# Designing a minibinder against an archaeal TRASH domain-containing protein

The target is a TRASH domain-containing protein from Archaea, and the sequence shown may be only one domain of it.

Target sequence: MTNEKANQDLKMPNPDIQEILADFSHFYILLMLNEKALHGYGLMKKYEKRTGKKLSPGTLYPFLQELEEKKIVTQKQEDIGKKRKIVYSLTKKGEQFSDQLFKRFAAITVSALGSSLKVCASCGARVLDGAHHEEVNGTTLTFCCVHCAKAFKQSL

Its binding site is mainly helical and largely hydrophobic, with polar and charged residues around the rim. The binder has 63 residues and three helices.

Starting binder: QRREIEEFLRMVREFLIELREERRGGEARRIVEYFRREIRDAIENASPEGRRILEELLRILEQ

Co-folded model of the target and the binder:
């Protein structure tokens, strides 16, 4: 049970998390909301200040709506002077979701860097997640698959 | 390709620098610790070039 959840987290852990990690702006919106509740204009301005890139309303508001439908974010109308502003904040579920997202982001990012920096000891091809590892002569070597490992050992 | 990996690495560096500057927030500090742990684990099996790059990223988080 727990082992299957860990394996699915590596391959296809949660469709919502995978979709957010595919778009850095979505990830960054959640990072900003973890720091404090903000209205939409505040999110767009802070995003631009921190990243140097514009965050459009067409990207922001559909994503916030999706998060609200999933109960990750809640919105409140607040009166600030004569204006009503919609302020977005994380729910308790949203805080837990964000922690899992940030853990997964770190793991996937470092794994992607590690994979891009590893090559198959047999054929020299870059090795992605799912590589086969074997100890050969006291050294752990990385292979594309068991067939590459077998071929390598047969050439020794 | 090499170009795509270089762009990804640049984005990761910029993100880690931003996290370091924001670490007064509790969540930014947790994310920094998640990255430190993952990087240290990855260094154990990295090629020499990969180790160099991962150690650079670790130094960013520790400054």
């Amino acid at each position: 049970m727990t082992n299957e959840k860990a394996n699915q987290d590596l391959k296809m852990p949660n469709p919502d998390i995978q979709e957010i990690l595919a778009d850095f702006s979505h990830f960054y919106i959640l990072l900003m909301l973890n720091e404090k509740a903000l209205h939409g204009y505040g999110l767009m301005k802070k995003y631009e200040k921190r990243t140097g890139k514009k965050l459009s309303p067409g990207t922001l508001y559909p994503f916030l709506q999706e998060l609200e439908e999933k109960k990750i974010v809640t919105q409140k109308q607040e009166d600030i002077g004569k204006k009503r502003k919609i302020v977005y904040s994380l729910t308790k579920k949203g805080e837990q979701f964000s922690d899992q997202l940030f853990k997964r982001f770190a793991a996937i990012t470092v794994s992607a860097l590690g994979s891009s920096l590893k090559v198959c000891a047999s054929c020299g091809a870059r090795v992605l997640d799912g590589a086969h590892h074997e100890e050969v002569n006291g050294t752990t070597l990385t292979f594309c698959c068991v067939h590459c490992a077998k071929a390598f050992k047969q050439s020794l | 390709q090499r170009r795509e990996i270089e762009e990804f690495l640049r984005m990761v560096r910029e993100f880690l620098i931003e996290l370091r500057e924001e670490r007064r927030g509790g969540e930014a500090r947790r994310i920094v610790e998640y990255f430190r742990r993952e990087i240290r684990d990855a260094i154990e099996n990295a090629s020499p070039e990969g180790r160099r790059i991962l150690e650079e990223l670790l130094r960013i988080l520790e400054q």

All structures and binding effects here are computed rather than measured, so they may be mistaken. Every substitution is in the binder, and each mutant is made from, and compared with, the best design so far.

## Mutant 1: Arg2Ala/Phe8Tyr

Q: What does Arg2Ala/Phe8Tyr do to the starting design?

A: The pair is predicted to be neutral and is not kept. On the first helix, Ala2 removes a like-charge approach to target Arg126. Tyr8 hydrogen-bonds to and packs against target Thr109, but gives up phenylalanine's contacts with target Ala112 and Leu113. Gains and losses may cancel.

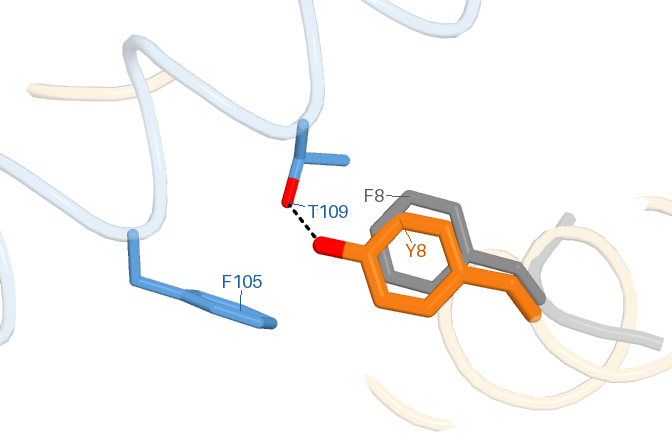
Phe8Tyr beside target Phe105 and Thr109, with the old side chain gray, the new one orange and target residues blue. Throughout, dashed lines are the polar contacts of just the one model drawn; the text follows the consensus of the predictions, so the two can differ.

## Mutant 2: Tyr34Glu/Leu54Asp

Q: How does Tyr34Glu/Leu54Asp fare?

A: It is predicted to be deleterious, with no reliable binding arrangement. Tyr34, on the second helix, had hydrogen-bonded to target Asp99 and packed against target Phe102 and Lys103. Leu54, on the third, had grazed target Val110. Burying a charge at 54 could be costly, but the two effects cannot be separated.

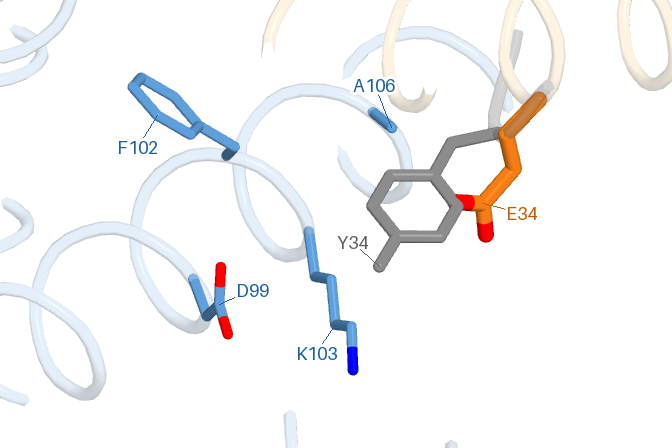
Tyr34Glu with target Asp99, Phe102, Lys103 and Ala106.

## Mutant 3: Glu22Asp/Phe35Leu/Asn45Arg

Q: What follows from Glu22Asp/Phe35Leu/Asn45Arg?

A: The predicted effect is deleterious, and the binder's placement becomes uncertain. Glu22 had formed a salt bridge with target Arg50, while Asn45 had no stable contact. Phe35, on the second helix, had covered target Phe105, Ala106, Thr109 and Val110, a patch that the smaller leucine may fill poorly.

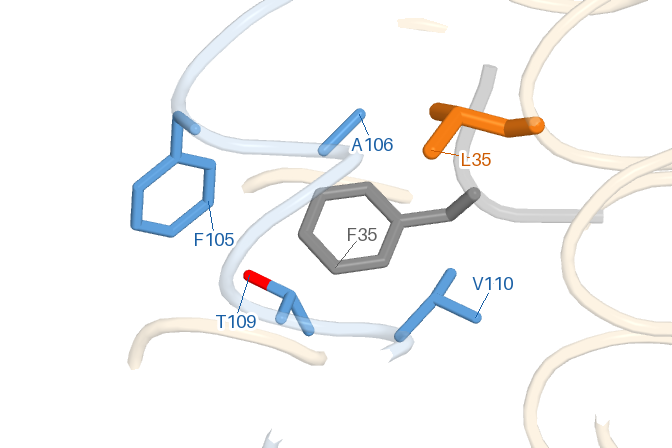
Phe35Leu with target Phe105, Ala106, Thr109 and Val110.

## Mutant 4: Gln1Ser/Glu38Ile/Ile39Glu

Q: How does Gln1Ser/Glu38Ile/Ile39Glu compare?

A: This mutant is predicted to be deleterious and cannot be docked convincingly. Gln1 had no lasting contact. On the second helix, Glu38 had rested on target Ala106, Ala107 and Val110, and Ile39 on that same valine. Moving the charge to 39 may push it into a nonpolar environment.

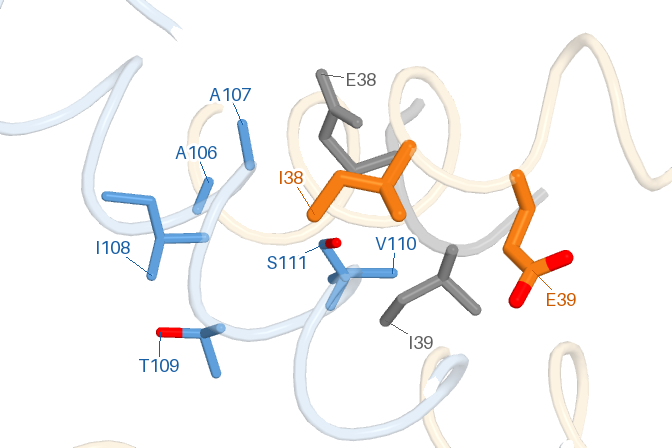
Glu38Ile/Ile39Glu, overlaid on the earlier pose, near target Ala106, Ala107 and Val110.

## Mutant 5: Phe15Ile/Glu18Leu

Q: What is the effect of Phe15Ile/Glu18Leu?

A: A deleterious effect is predicted, and no clear pose emerges. Phe15, on the first helix, had nestled among target Phe24, Phe27, Tyr28, Leu31 and Phe105. Glu18 had paired with target Arg50. Isoleucine branches next to the backbone and may fit that cluster poorly, though neither substitution is isolated.

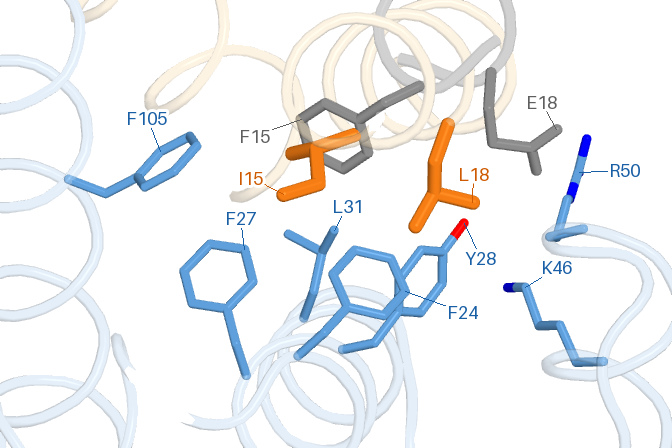
Phe15Ile/Glu18Leu with target Phe24, Phe27, Tyr28, Leu31, Arg50 and Phe105.

## Mutant 6: Phe8Leu/Glu27Tyr/Tyr34Asp

Q: What happens with Phe8Leu/Glu27Tyr/Tyr34Asp?

A: Together they are predicted to be neutral, so the starting design stays. Leu8 retains only target Leu113, and Asp34 only target Lys103. Tyr27, on the second helix, may compensate: glutamate touched just target Asn34, whereas the ring also reaches target Leu31, Glu35 and Phe102. An acid at 34 can thus be tolerated, which casts suspicion on Leu54Asp in mutant 2.

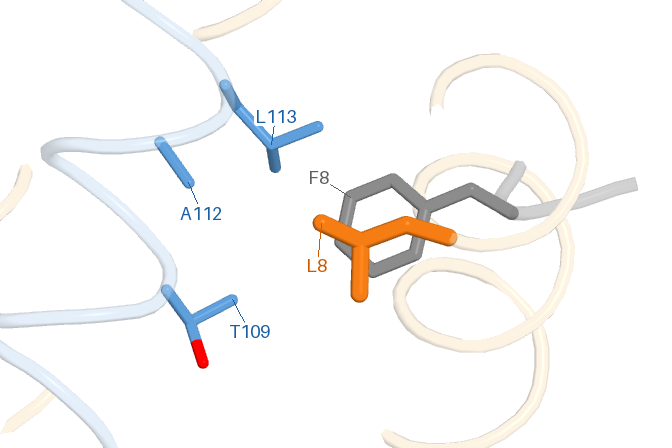
Phe8Leu with target Thr109, Ala112 and Leu113.

## Mutant 7: Glu18Leu/Ile31Met/Tyr34Val

Q: Where does Glu18Leu/Ile31Met/Tyr34Val leave the design?

A: The combination is predicted to be deleterious, leaving the binding mode unresolved. Leucine cannot keep the salt bridge to target Arg50, nor valine the hydrogen bond to target Asp99. Ile31 and Tyr34 had both leaned on target Phe102, so altering them together may loosen the second helix's hold.

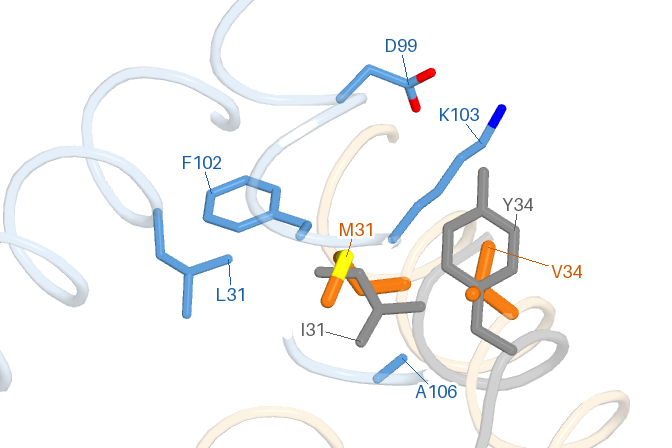
Tyr34Val and Ile31Met with target Leu31, Asp99, Phe102 and Lys103.

## Mutant 8: Phe8Ala/Phe15Tyr

Q: What is expected of Phe8Ala/Phe15Tyr?

A: It is predicted to be deleterious, with no dependable model of the complex. Alanine removes most of the side chain that covered target Thr109, Ala112 and Leu113. Tyr15 adds a hydroxyl where phenylalanine sat in the target's aromatic cluster. Either could unseat the first helix.

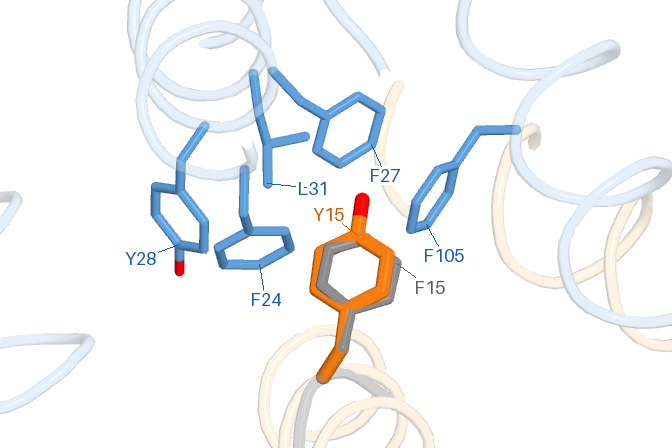
Phe15Tyr, overlaid on the earlier pose, with target Phe24, Phe27, Tyr28, Leu31 and Phe105.

## Mutant 9: Phe8Leu/Ala42Glu

Q: How does Phe8Leu/Ala42Glu fare?

A: The pair is predicted to be strongly beneficial and becomes the best design so far. Leu8 keeps target Leu113 and trades target Thr109 and Ala112 for the more hydrophobic Ile17, Ile20 and Leu21. On the second helix, Glu42 packs against target Val110 and Ser111, where alanine only brushed the valine.

Elsewhere, binder Glu7 gains target Leu21 and a salt bridge to target Lys53, binder Ala46 meets target Gly114, and binder Phe15 loses target Phe105. Leu8 made fewer contacts in mutant 6, so its fit seems to depend on the accompanying substitutions.

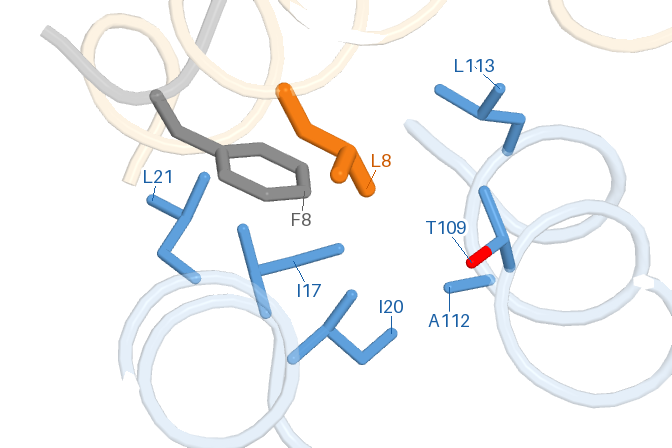
Phe8Leu with target Ile17, Ile20, Leu21 and Leu113.

## Mutant 10: Glu18Lys/Glu27Tyr/Leu57Ala

Q: What does Glu18Lys/Glu27Tyr/Leu57Ala do?

A: The prediction is strongly deleterious. Lys18 replaces a salt bridge to target Arg50 with likely repulsion and loses a hydrogen bond to target Tyr28. Tyr27 touches only target Phe102, and Ala57 gives up a slight contact with target Leu113. The binder shifts, and its Ile5 and Glu7 lose their contacts. Charge reversal at 18 is a plausible contributor.

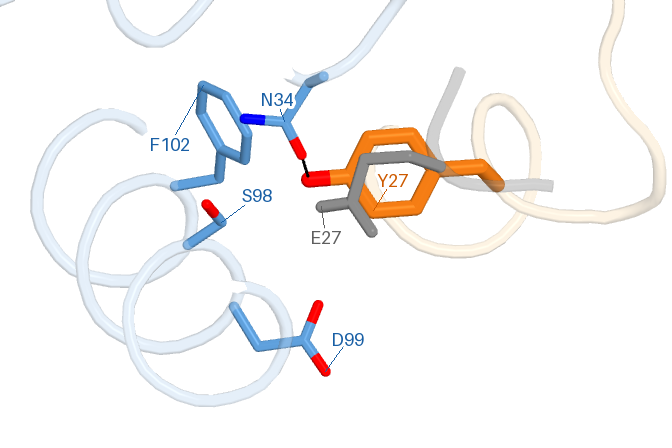
Glu27Tyr with target Asn34, Asp99 and Phe102.

## Mutant 11: Glu7Phe/Phe15Met/Phe35Leu

Q: What comes of Glu7Phe/Phe15Met/Phe35Leu?

A: These substitutions are predicted to be strongly deleterious, and the binder finds no settled position. Phe7 cannot form the salt bridge to target Lys53, and flexible Met15 replaces a ring that lay on target Phe27, Tyr28 and Leu31. Phe35Leu, shared with mutant 3, again removes the ring from target Phe105 and Val110, which is suggestive but not conclusive.

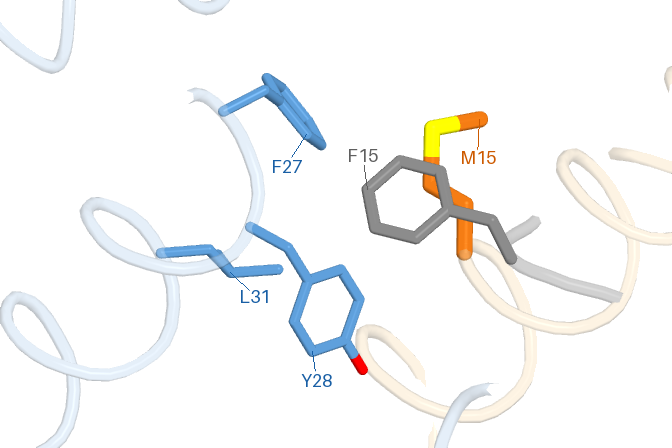
Phe15Met, overlaid on the earlier pose, with target Phe27, Tyr28 and Leu31.

## Mutant 12: Leu8Ala/Ser47Val/Leu57Glu

Q: How does Leu8Ala/Ser47Val/Leu57Glu compare?

A: A strongly deleterious effect is predicted, without a trustworthy pose. Ala8 is probably too short to span target Ile17, Ile20, Leu21 and Leu113. In a binder loop, Val47 lacks the hydroxyl that bonded to the backbone of target Gly114. Glu57 puts a charge where leucine skimmed target Leu113.

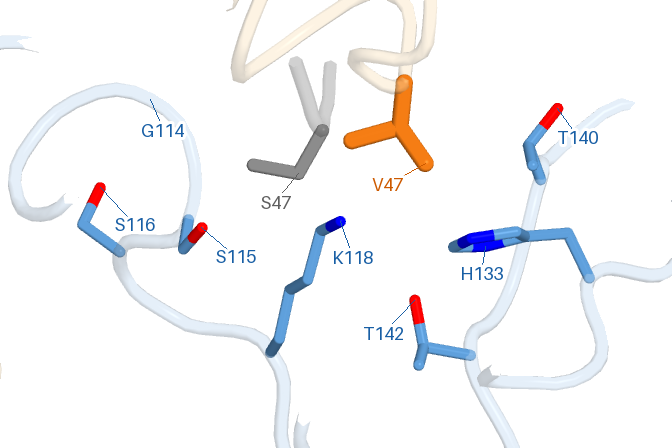
Ser47Val, overlaid on the earlier pose, near target Gly114, Ser115 and Ser116.

## Mutant 13: Phe15Leu/Glu22Arg

Q: What is the effect of Phe15Leu/Glu22Arg?

A: It is predicted to be beneficial, and both substitutions are carried forward. Leu15 keeps target Phe27 and Tyr28 but loses target Leu31, so a ring is not essential here. Glu22 had only grazed target Arg50 in the preceding best design. Arg22 sits near that like charge but forms a salt bridge with target Glu35, which may outweigh the lost packing, including that of binder Glu18 and Ile53.

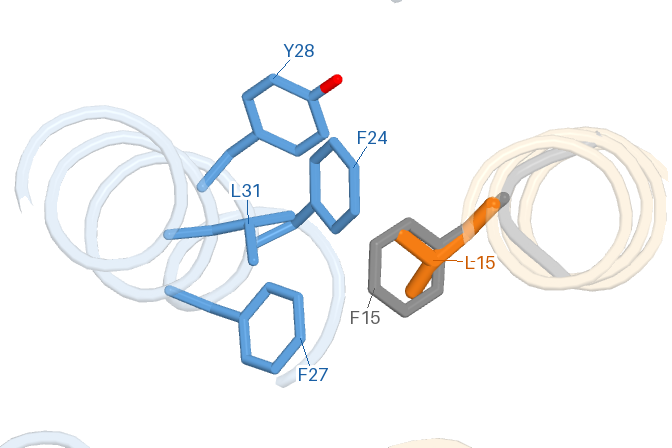
Phe15Leu with target Phe24, Phe27, Tyr28 and Leu31.

## Mutant 14: Glu18Leu/Glu27Val/Ile53Arg

Q: What happens with Glu18Leu/Glu27Val/Ile53Arg?

A: The trio is predicted to be beneficial and becomes the best design so far. Leu18 packs against target Arg50, giving up the salt bridge and the hydrogen bond to target Tyr28. Val27 removes an acid near target Asp99 and adds target Leu31 and Asn34 to its contact with target Phe102. On the third helix, where isoleucine had no stable contact, Arg53 packs on target Leu113 and hydrogen-bonds to its backbone and to target Ser115.

Credit cannot be divided, but Glu18Leu, also present in mutants 5 and 7, is acceptable in this setting.

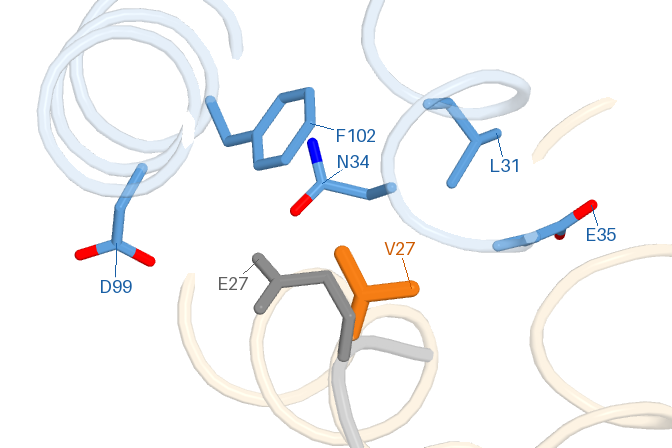
Glu27Val with target Leu31, Asn34, Asp99 and Phe102.

## Mutant 15: Leu8Met/Gly50Lys

Q: What follows from Leu8Met/Gly50Lys?

A: This pair is predicted to be strongly deleterious, and the docking becomes unreliable. Leu8 had fitted among target Ile17, Ile20, Leu21, Thr109 and Leu113, which methionine may match less well. Gly50, on the third helix, had lightly touched target Leu113 and Gly114, so there may be no room for lysine.

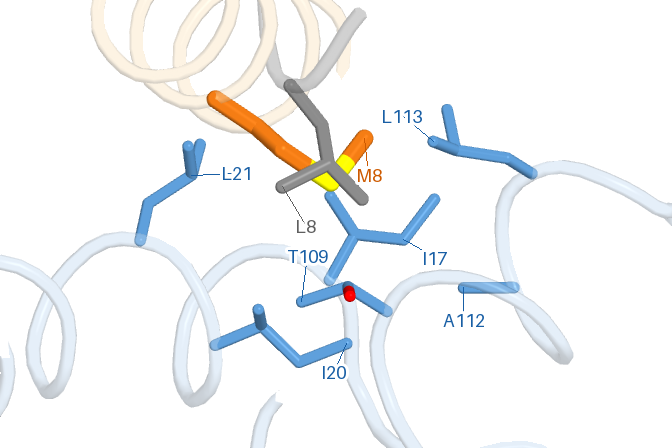
Leu8Met, overlaid on the earlier pose, with target Ile17, Ile20, Leu21 and Leu113.

## Mutant 16: Ile5Val/Asn45Thr

Q: What does Ile5Val/Asn45Thr do?

A: The predicted effect is neutral, and neither substitution is kept. Val5 preserves the packing on target Ile17, and Thr45 loses only a marginal contact with target Ser116. Binder Met11 gains target Phe105 while binder Leu8 loses target Leu21, perhaps an even exchange.

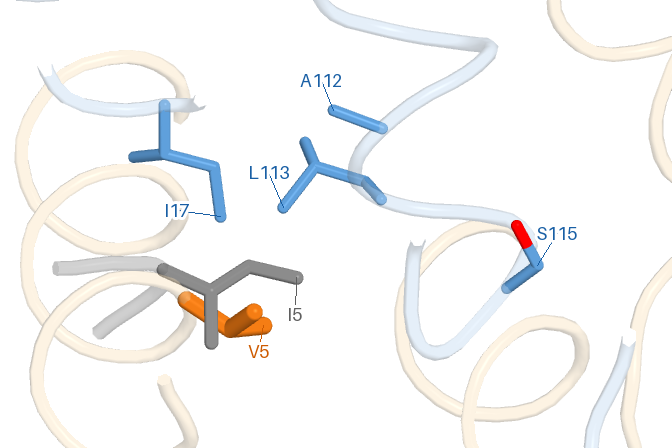
Ile5Val with target Ile17, Ala112, Leu113 and Ser115.

## The final design

The overall best is mutant 14, which carries Phe8Leu/Phe15Leu/Glu18Leu/Glu22Arg/Glu27Val/Ala42Glu/Ile53Arg. It is predicted to bind far better than the start, with a confidently modelled interface.

Final binder: QRREIEELLRMVRELLILLRERRRGGVARRIVEYFRREIRDEIENASPEGRRRLEELLRILEQ

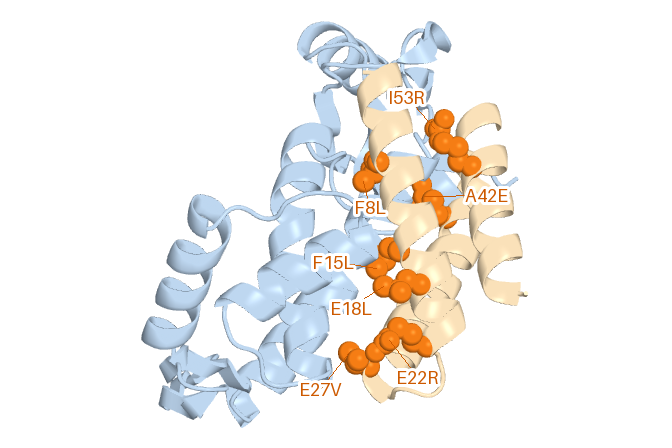
The final complex, with the target pale blue, the binder pale orange and side chains that differ from the start as orange spheres.

## What this target wants from a binder

The predictions favor a hydrophobic center. On the binder's first helix, Leu8 bridges target Ile17, Ile20, Leu21 and Leu113, while Leu15 meets target Phe27. On the second, Val27 and Ile31 cover target Phe102, Phe35 lies across target Phe105, Ala106 and Val110, and Ile39 shares that valine with Leu54 of the third helix.

At the rim they favor complementary polar groups: binder Glu7 for target Lys53, binder Arg30 and Tyr34 for target Asp99, and binder Glu42, Ser47 and Arg53 for the target stretch from Leu113 to Ser116. Binder Arg22 is retained, although its salt bridge is absent from the final model.

Substitutions came in groups, so the cautions are inferences. The predictions argue against alanine or methionine at binder position 8, against isoleucine, tyrosine or methionine at 15, and against shrinking Phe35. They also disfavor acids at 39 and 54, lysine at 18 facing target Arg50, and a bulky replacement for binder Gly50.